# Tuning an antibody against a DUF1491 protein

The target was a DUF1491 domain-containing protein from Alphaproteobacteria, and the binder was an antibody Fv. The structures and binding effects described here, however plausible, were computed and not measured.

Target sequence: MQPRLKAGLWVRGQIAICQSNLITAMVAHKGNEDAGAVLLKLNRFEGGCFVYSRVTTFDGDLGWMLVAGGPDGDRETEFACDEYWRKQVGFDPDVWVLEIEDHKAQYELDAPIVDF

Starting design: VH: QVQLVQSGAEVKKPGSSVKVSCKASGGTSNLYLVSWVRQAPGQGLEYLGWILSHNDKTKYNEKFKGRVTITADKSTSTAYMELSSLRSEDTAVYYCARHPAEDKPGYTPREYWGQGTMVTVSS VL: DVVMTQSPLSLPVTLGQPASISCRSSQSLVDSNGNTKLYWFQQRPGQSPRRLIYKVSTLDSGVPDRFSGSGSGTDFTLKISRVEAEDVGVYYCMQSLDGTGTFGQGTKLEIK

Predicted structure:
């Protein structure tokens, strides 16, 4: 499709947005500054824990795809999220992992959630 | 650059099974969304199904549900399509395709196709 | 099930002249989000298929701008403004409204 912001710049931009809204965000794994793919861990505690992969749909649209976790706010769900992204880093260490602790469910993904 | 390399041609007897492999290499080894399409000699394209390697979610064309199994092995960047209870009408070239689903800066998302695998079912 | 019907099935064309291929679906291809799930593929002789167009009219990367797609609802058209020798092959429309694809029968484009 079209060029995107370099991965490192995008991640730092999201951290700044989170900071201005009093949402904790951190880099769980640093990837390739220029060309890294992005995984977003969104932890809503009682509201669940989710890992999203940034994707381009078959139709060329930017989206976020749920790849791990769910709405259950238990330790097993967060553990599954952490297991998933650590495994992906093992396969591709250039991937970025951004973790957001969104207690009040205020964080908005910058593109729609998609499913295939 | 991403490359999809499929396993070699196969000759099978009716009633048996075939398993075709599709290995991704170059650029990113991520399989992401892999589709399988076949083409009988002199005929059009027919969709079999797909797998999303992130979570192993699959979807199959209803015509083949029960006979087709699509799997992925992320450690080897290889997708597989297995078709069971083969019949002569299953003789076709089988293609894999990786859809341009991963959003990665500096990477032009595009569709990649394997070279095709001829499967001949004869009695 | 969605049925995709192409016409013509055989299309001889003189080099440099326009070509037009019709595709009709048995039902609307507009999904609940307003997206129209209609695609065009090209298969040159002896080659794997290649996606040309998605979302009815959006050209895939690397596809020449002499190709264009149009249509809505159930009626769609692929046009080539000036046919070149490399355009020989079979063209398929495909829908993916139901999550897997359904191809039309194909249109064989050949040079007179």
């Amino acid at each position: 499709m079209q060029p995107r912001l370099k991965a490192g710049l995008w991640v730092r931009g999201q951290i700044a947005i989170c900071q201005s809204n009093l949402i904790t965000a951190m880099v769980a794994h640093k990837g390739n500054e220029d060309a890294g793919a992005v995984l977003l861990k969104l932890n809503r505690f009682e509201g669940g824990c989710f890992v999203y992969s940034r994707v381009t749909t078959f139709d060329g649209d930017l989206g976020w795809m749920l790849v791990a976790g769910g709405p259950d706010g238990d330790r097993e769900t967060e553990f599954a999220c952490d297991e998933y992204w650590r495994k992906q880093v093992g396969f591709d260490p250039d991937v970025w992992v951004l973790e957001i602790e969104d207690h009040k469910a205020q964080y908005e993904l910058d593109a729609p959630i998609v499913d295939f | 650059q991403v490359q999809l390399v499929q396993s070699g041609a196969e000759v099978k007897k009716p009633g048996s099974s075939v398993k075709v492999s599709c290995k991704a290499s170059g650029g990113t080894s991520n399989l992401y969304l892999v589709s399988w399409v076949r083409q009988a000699p002199g005929q059009g394209l027919e969709y079999l199904g797909w797998i999303l390697s992130h979570n192993d979610k699959t979807k199959y064309n209803e015509k083949f549900k029960g006979r087709v199994t699509i799997t992925a092995d992320k450690s080897t960047s290889t997708a597989y399509m297995e078709l069971s209870s083969l019949r002569s009408e299953d003789t076709a070239v089988y293609y894999c395709a990786r859809h341009p689903a991963e959003d990665k800066p500096g990477y032009t998302p595009r569709e990649y196709w394997g070279q095709g695998t001829m499967v001949t079912v004869s009695s | 099930d969605v049925v995709m019907t192409q016409s013509p099935l055989s299309l001889p064309v003189t080099l440099g002249q326009p070509a037009s291929i019709s595709c009709r679906s048995s039902q609307s291809l507009v999904d609940s989000n307003g997206n129209t799930k209609l695609y065009w593929f090209q298969q040159r002789p002896g080659q794997s298929p290649r996606r040309l167009i998605y979302k009815v009219s959006t050209l895939d990367s690397g596809v020449p701008d002499r190709f264009s797609g149009s249509g809505s609802g159930t009626d769609f058209t692929l046009k080539i403004s000036r046919v070149e020798a490399e355009d020989v092959g079979v063209y398929y429309c495909m829908q993916s409204l139901d999550g897997t694809g359904t191809f039309g029968q194909g249109t064989k484009l050949e040079i007179k």

Antibody residues carry the prefix H: (heavy) or L: (light) and are numbered sequentially along each chain. Residues without a prefix belong to the target.

In the starting model, the light chain surrounded a target loop. L:Tyr39, L:Arg51 and L:Met94 joined H:His99 around Phe58, while L:Lys37 and L:Lys55 formed salt bridges with Asp59 and Asp61. CDR-H1 and CDR-H2 covered the hydrophobic Val55, Met65, Val67 and Phe116, and CDR-H3 reached Ala35 and Asp92. This design was the first lead.

## 1. H:aspartate 103 to tyrosine

In CDR-H3, H:Asp103 only grazed Arg4 and Ala37. Tyrosine was predicted to be neutral and was not kept. It lay against Arg4, Arg54, Val55 and Leu62 and made a backbone hydrogen bond with Arg54, so extra contact alone was not enough.

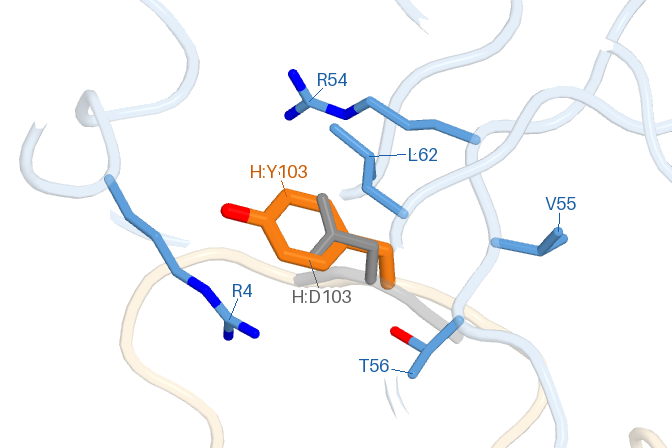
H:aspartate 103 (gray) to tyrosine (orange), with target residues including Arg4, Arg54 and Val55 in blue. Each close-up shows one of several predicted models, with close polar atoms joined by dashes; some don't hold up in repeat predictions, and the text doesn't count them.

## 2. H:lysine 104 to arginine

The neighboring H:Lys104 touched Ala35 and formed a salt bridge with Asp92. Arginine was predicted to stabilize the complex, making this variant the current lead.

It kept the salt bridge, hydrogen-bonded to the Ala35 backbone and rested against Ala37, while H:Leu52 and H:Ala101 gained contact with Phe116. Arginine's broad guanidinium group probably served the acid and the loop backbone together better than lysine's single amine could.

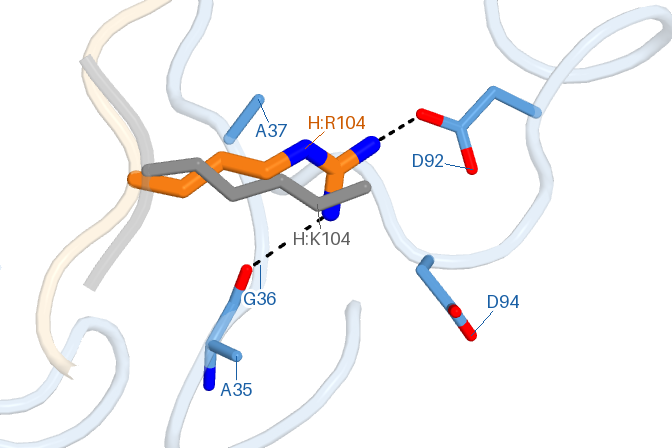
H:lysine 104 to arginine, beside Ala35, Ala37 and Asp92.

## 3. H:glutamate 102 to aspartate

H:Glu102 in CDR-H3 touched Ala37 and sat near the similarly charged Asp92. Shortening it was predicted to be neutral, so the lead stood. Aspartate made a backbone hydrogen bond to Thr56, but H:Ala101 lost its own, perhaps an even trade.

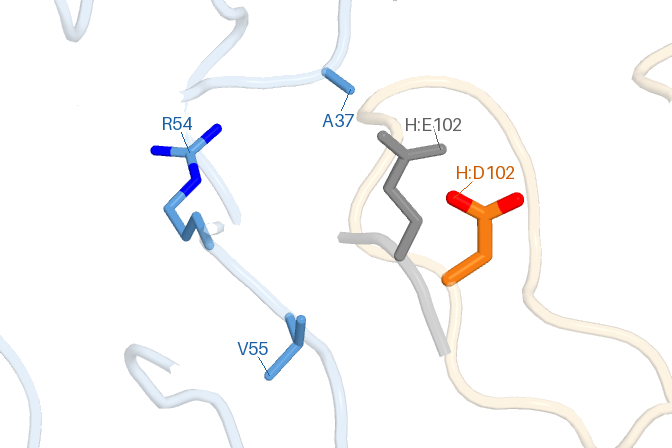
H:glutamate 102 to aspartate, near Ala37, Arg54 and Val55.

## 4. H:proline 100 to arginine

H:Pro100, early in CDR-H3, only brushed Thr56. The mutation was predicted to be deleterious and was dropped. Arginine made equally little contact, and H:Pro105 lost touch with Ala7. The contacts explain little, though proline's rigidity may have helped shape the loop.

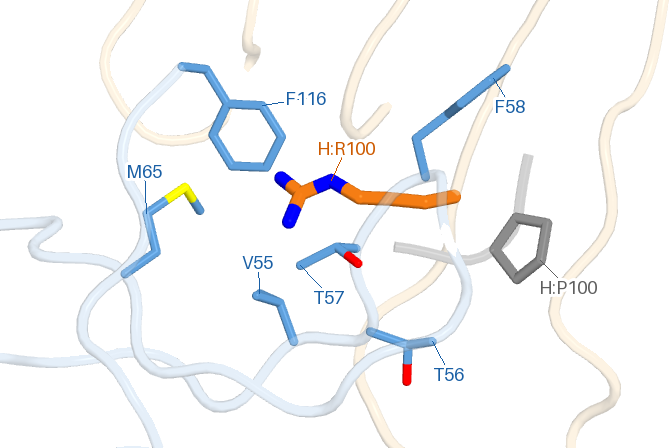
H:proline 100 to arginine, near Thr56 and Phe58.

## 5. H:leucine 52 to phenylalanine and H:histidine 99 to proline

H:Leu52 in CDR-H2 contacted Met65 and Phe116, and H:His99 in CDR-H3 met Phe58. Together, the mutations were predicted to leave stability about the same, and neither was retained. Both new residues kept the old partners, suggesting some tolerance for different nonpolar shapes.

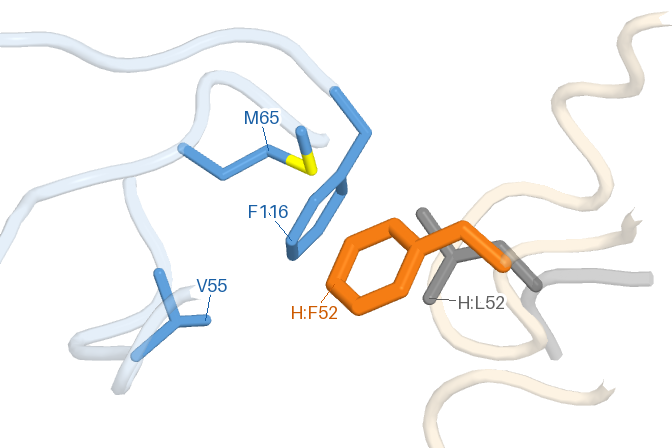
H:leucine 52 to phenylalanine, with Val55, Met65 and Phe116.

## 6. H:aspartate 103 to arginine and L:lysine 37 to histidine

In the current lead, H:Asp103 formed salt bridges with Arg4 and Arg54, bonded to the Arg54 backbone and touched Val55. L:Lys37 in CDR-L1 paired with Asp59. This variant was predicted to destabilize the complex severely and was discarded.

It could not be placed reliably on the target, leaving its contacts unknown. Putting a positive charge near target arginines and removing one beside Asp59 could both have been costly.

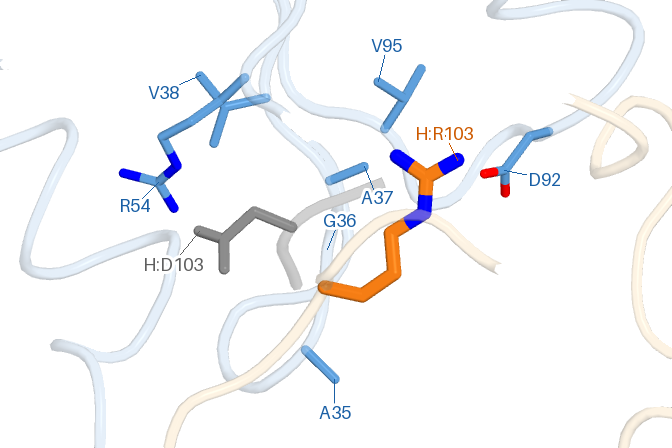
H:aspartate 103 to arginine, overlaid on the earlier design's pose near Ala37, Arg54 and Asp92.

## 7. H:arginine 104 to tyrosine

H:Arg104 engaged Asp92, Ala37 and the Ala35 backbone. Tyrosine was predicted to be deleterious, so arginine stayed. The ring touched only Ala35, and H:Asp103 lost its backbone bond with Arg54. Giving up the salt bridge probably contributed.

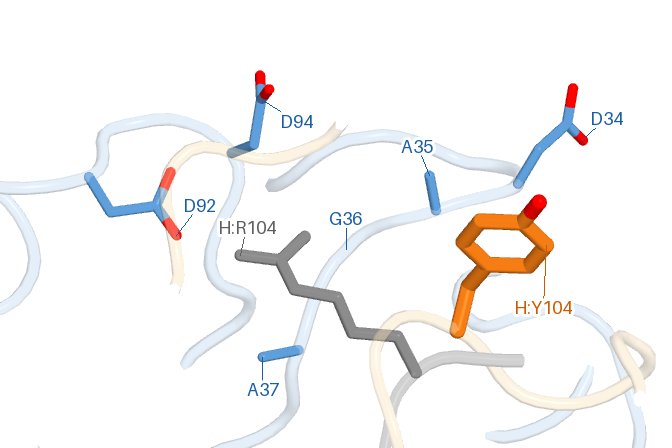
H:arginine 104 to tyrosine, near Ala35, Ala37 and Asp92.

## 8. H:arginine 104 to phenylalanine

The same arginine, linking Ala35 and Asp92, was next replaced with a purely nonpolar ring. Phenylalanine was predicted to destabilize the complex and was set aside. It found no lasting target contact, consistent with a site that favors charge and hydrogen bonding over aromatic bulk.

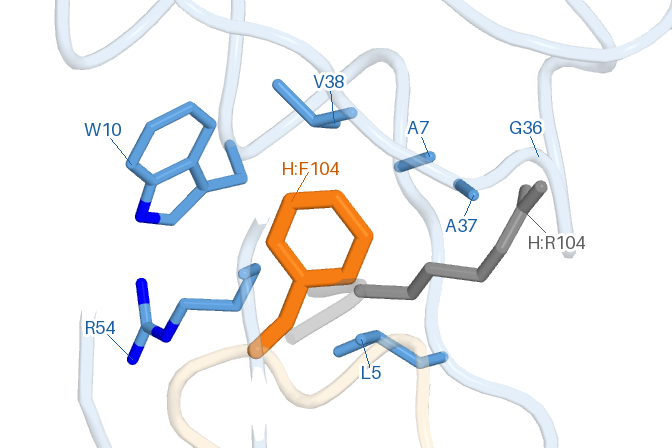
H:arginine 104 to phenylalanine, with the old binder overlaid on the new pose near Leu5, Trp10 and Ala37.

## 9. L:lysine 55 to arginine

L:Lys55 in CDR-L2 leaned on Asp59, hydrogen-bonded to its backbone and formed a salt bridge with Asp61. The swap was predicted to be neutral, and lysine remained. Arginine reproduced those contacts, apparently adding nothing that lysine lacked here.

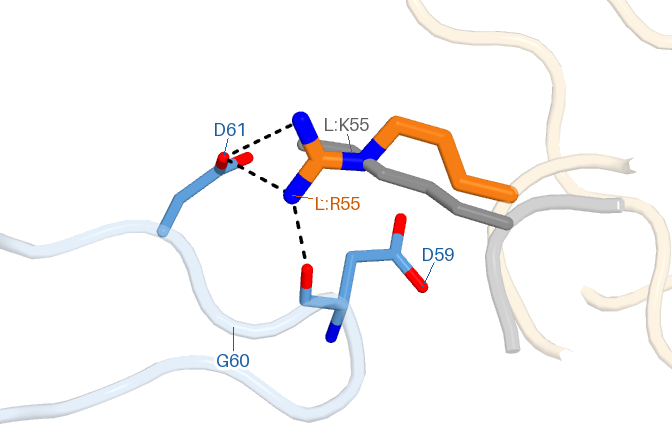
L:lysine 55 to arginine, beside Asp59, Gly60 and Asp61.

## 10. H:leucine 33 to aspartate and H:glutamate 102 to tyrosine

H:Leu33 in CDR-H1 lightly touched Phe58, while H:Glu102 lay against Ala37 near Asp92. The pair was predicted to be deleterious and was not carried forward.

Tyrosine contacted Ala37 and Leu39 and hydrogen-bonded to Gln88, but aspartate had no steady partner, and H:Ala101 let go of Thr56 and Phe116. A charge near hydrophobic Phe58 may have been the problem, although neither mutation was tested alone.

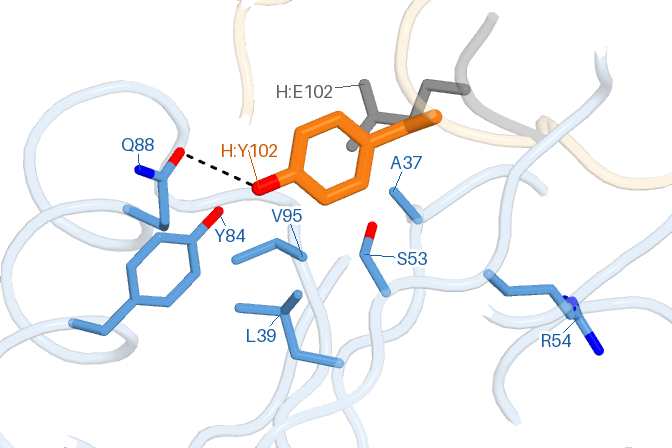
H:glutamate 102 to tyrosine, with Ala37, Leu39 and Gln88.

## 11. H:alanine 101 to methionine and H:arginine 104 to asparagine

In CDR-H3, H:Ala101 shared a backbone hydrogen bond with Thr56 and touched Phe116, while H:Arg104 held Ala35, Ala37 and Asp92. Replacing both was predicted to destabilize the complex, leaving the lead unchanged.

Methionine met Val55 and Phe116 without the backbone bond, and asparagine merely skimmed Arg4 and Ala35. The missing Asp92 salt bridge fits the earlier losses at this position, but methionine may share the blame.

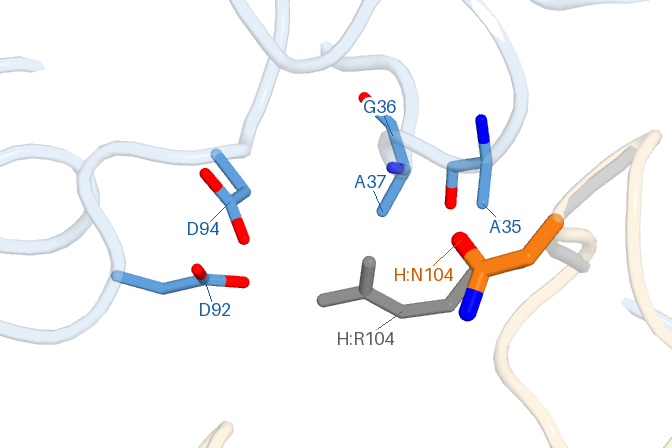
H:arginine 104 to asparagine, near Ala35, Ala37 and Asp92.

## 12. H:alanine 101 to glutamine

Here H:Ala101, the partner of Thr56 and Phe116, changed alone. Glutamine was predicted to be deleterious and was rejected. It made no persistent contact, and H:Asp103 lost its Arg4 salt bridge and Arg54 backbone bond. Neutral variants had also lost alanine's contacts, so a wider disturbance of the loop seems the likelier cause.

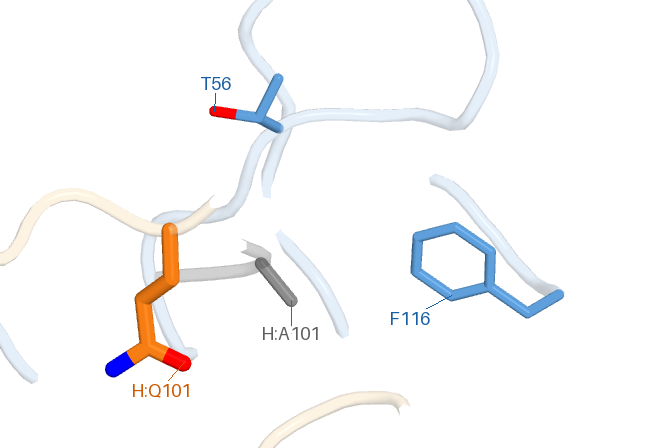
H:alanine 101 to glutamine, beside Thr56 and Phe116.

## 13. H:histidine 54 to leucine

H:His54 in CDR-H2 rested on Met65 and made a backbone hydrogen bond to Tyr84. Leucine was predicted to be beneficial and joined H:Arg104 in the current lead. Its partners were unchanged, so the contacts do not explain the gain. A nonpolar side chain may simply have suited the surroundings of Met65 better.

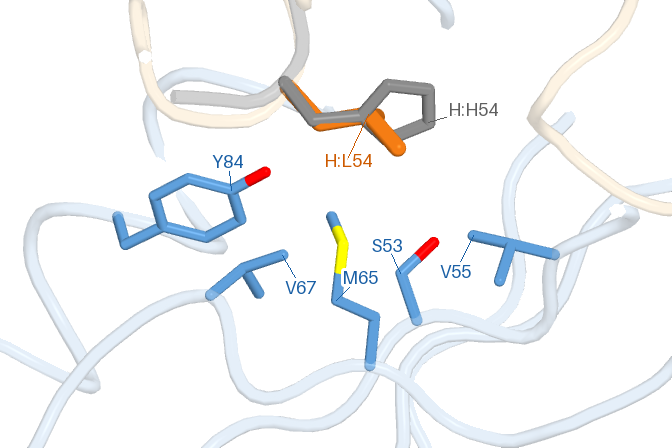
H:histidine 54 to leucine, with Met65, Val67 and Tyr84.

## 14. L:tyrosine 39 to leucine

L:Tyr39 in CDR-L1 pressed against Phe58 and Asp59 and hydrogen-bonded to the latter. Leucine was predicted to be strongly deleterious, so tyrosine was kept. The new residue still touched Asp59 but lost the hydrogen bond and the Phe58 contact. Tyrosine probably suited this loop by offering both a ring and a hydroxyl.

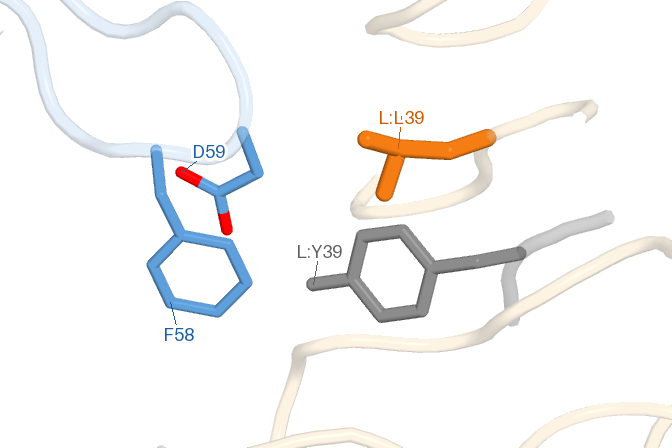
L:tyrosine 39 to leucine, beside Phe58 and Asp59.

## 15. H:leucine 31 to asparagine and H:aspartate 103 to leucine

H:Leu31 in CDR-H1 had no stable target contact. H:Asp103 touched Arg4, Arg54 and Val55, with a salt bridge to Arg4 and a backbone bond to Arg54. The combination was predicted to stabilize the complex greatly and became the current lead.

Asparagine hydrogen-bonded to Gln88, and neighboring H:Asn30 reached Asp92. H:Leu103 gave up the salt bridge but kept the backbone bond and the packing against Arg54 and Val55. Elsewhere, H:Leu33 lost Phe116 and H:Leu54 lost Met65. A polar residue facing the helix and a nonpolar one along the strand may both have helped, but their shares cannot be separated.

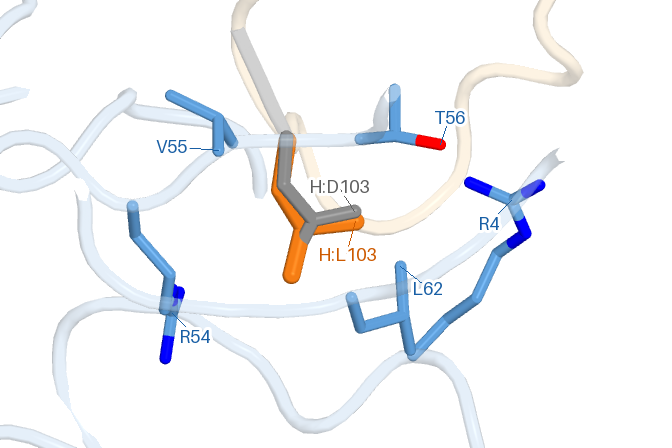
H:aspartate 103 to leucine, with Arg4, Arg54 and Val55.

## What this target wants from a binder

Variant 15 was the best overall and was predicted to form a far more stable complex than the start. It carried H:leucine 31 to asparagine, H:histidine 54 to leucine, H:aspartate 103 to leucine and H:lysine 104 to arginine, and its interface was modelled with confidence.

Final design: VH: QVQLVQSGAEVKKPGSSVKVSCKASGGTSNNYLVSWVRQAPGQGLEYLGWILSLNDKTKYNEKFKGRVTITADKSTSTAYMELSSLRSEDTAVYYCARHPAELRPGYTPREYWGQGTMVTVSS VL: DVVMTQSPLSLPVTLGQPASISCRSSQSLVDSNGNTKLYWFQQRPGQSPRRLIYKVSTLDSGVPDRFSGSGSGTDFTLKISRVEAEDVGVYYCMQSLDGTGTFGQGTKLEIK

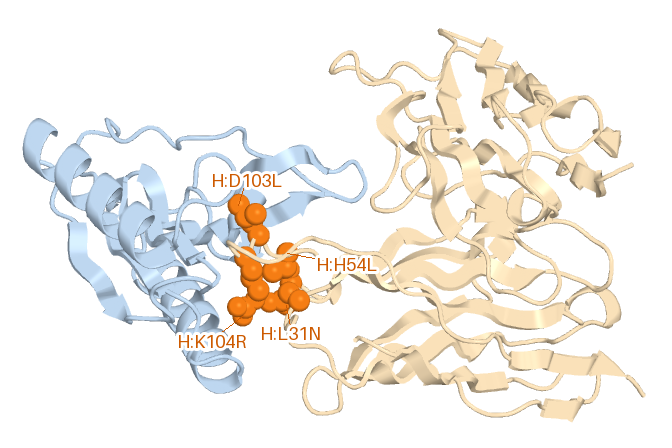
The final complex, with the target pale blue, the binder pale orange and the mutated side chains as orange spheres.

Around the loop from Phe58 to Asp61, the predictions favored the ring and hydroxyl of L:Tyr39, with positive side chains facing the acids. Lysine and arginine served about equally at L:55. In CDR-H3, they favored arginine at H:104 for Asp92, proline at H:100 and a small alanine at H:101. Nonpolar residues suited the region around Met65 and Phe116, with leucine preferred to histidine at H:54. H:Asn31 facing Gln88 and H:Leu103 along Arg54 and Val55 were favored as a pair.

The predictions argued against leucine at L:39, uncharged residues at H:104, arginine at H:100 and added bulk at H:101. Paired mutations also cast suspicion on arginine at H:103, histidine at L:37 and aspartate at H:33, though none of these was isolated.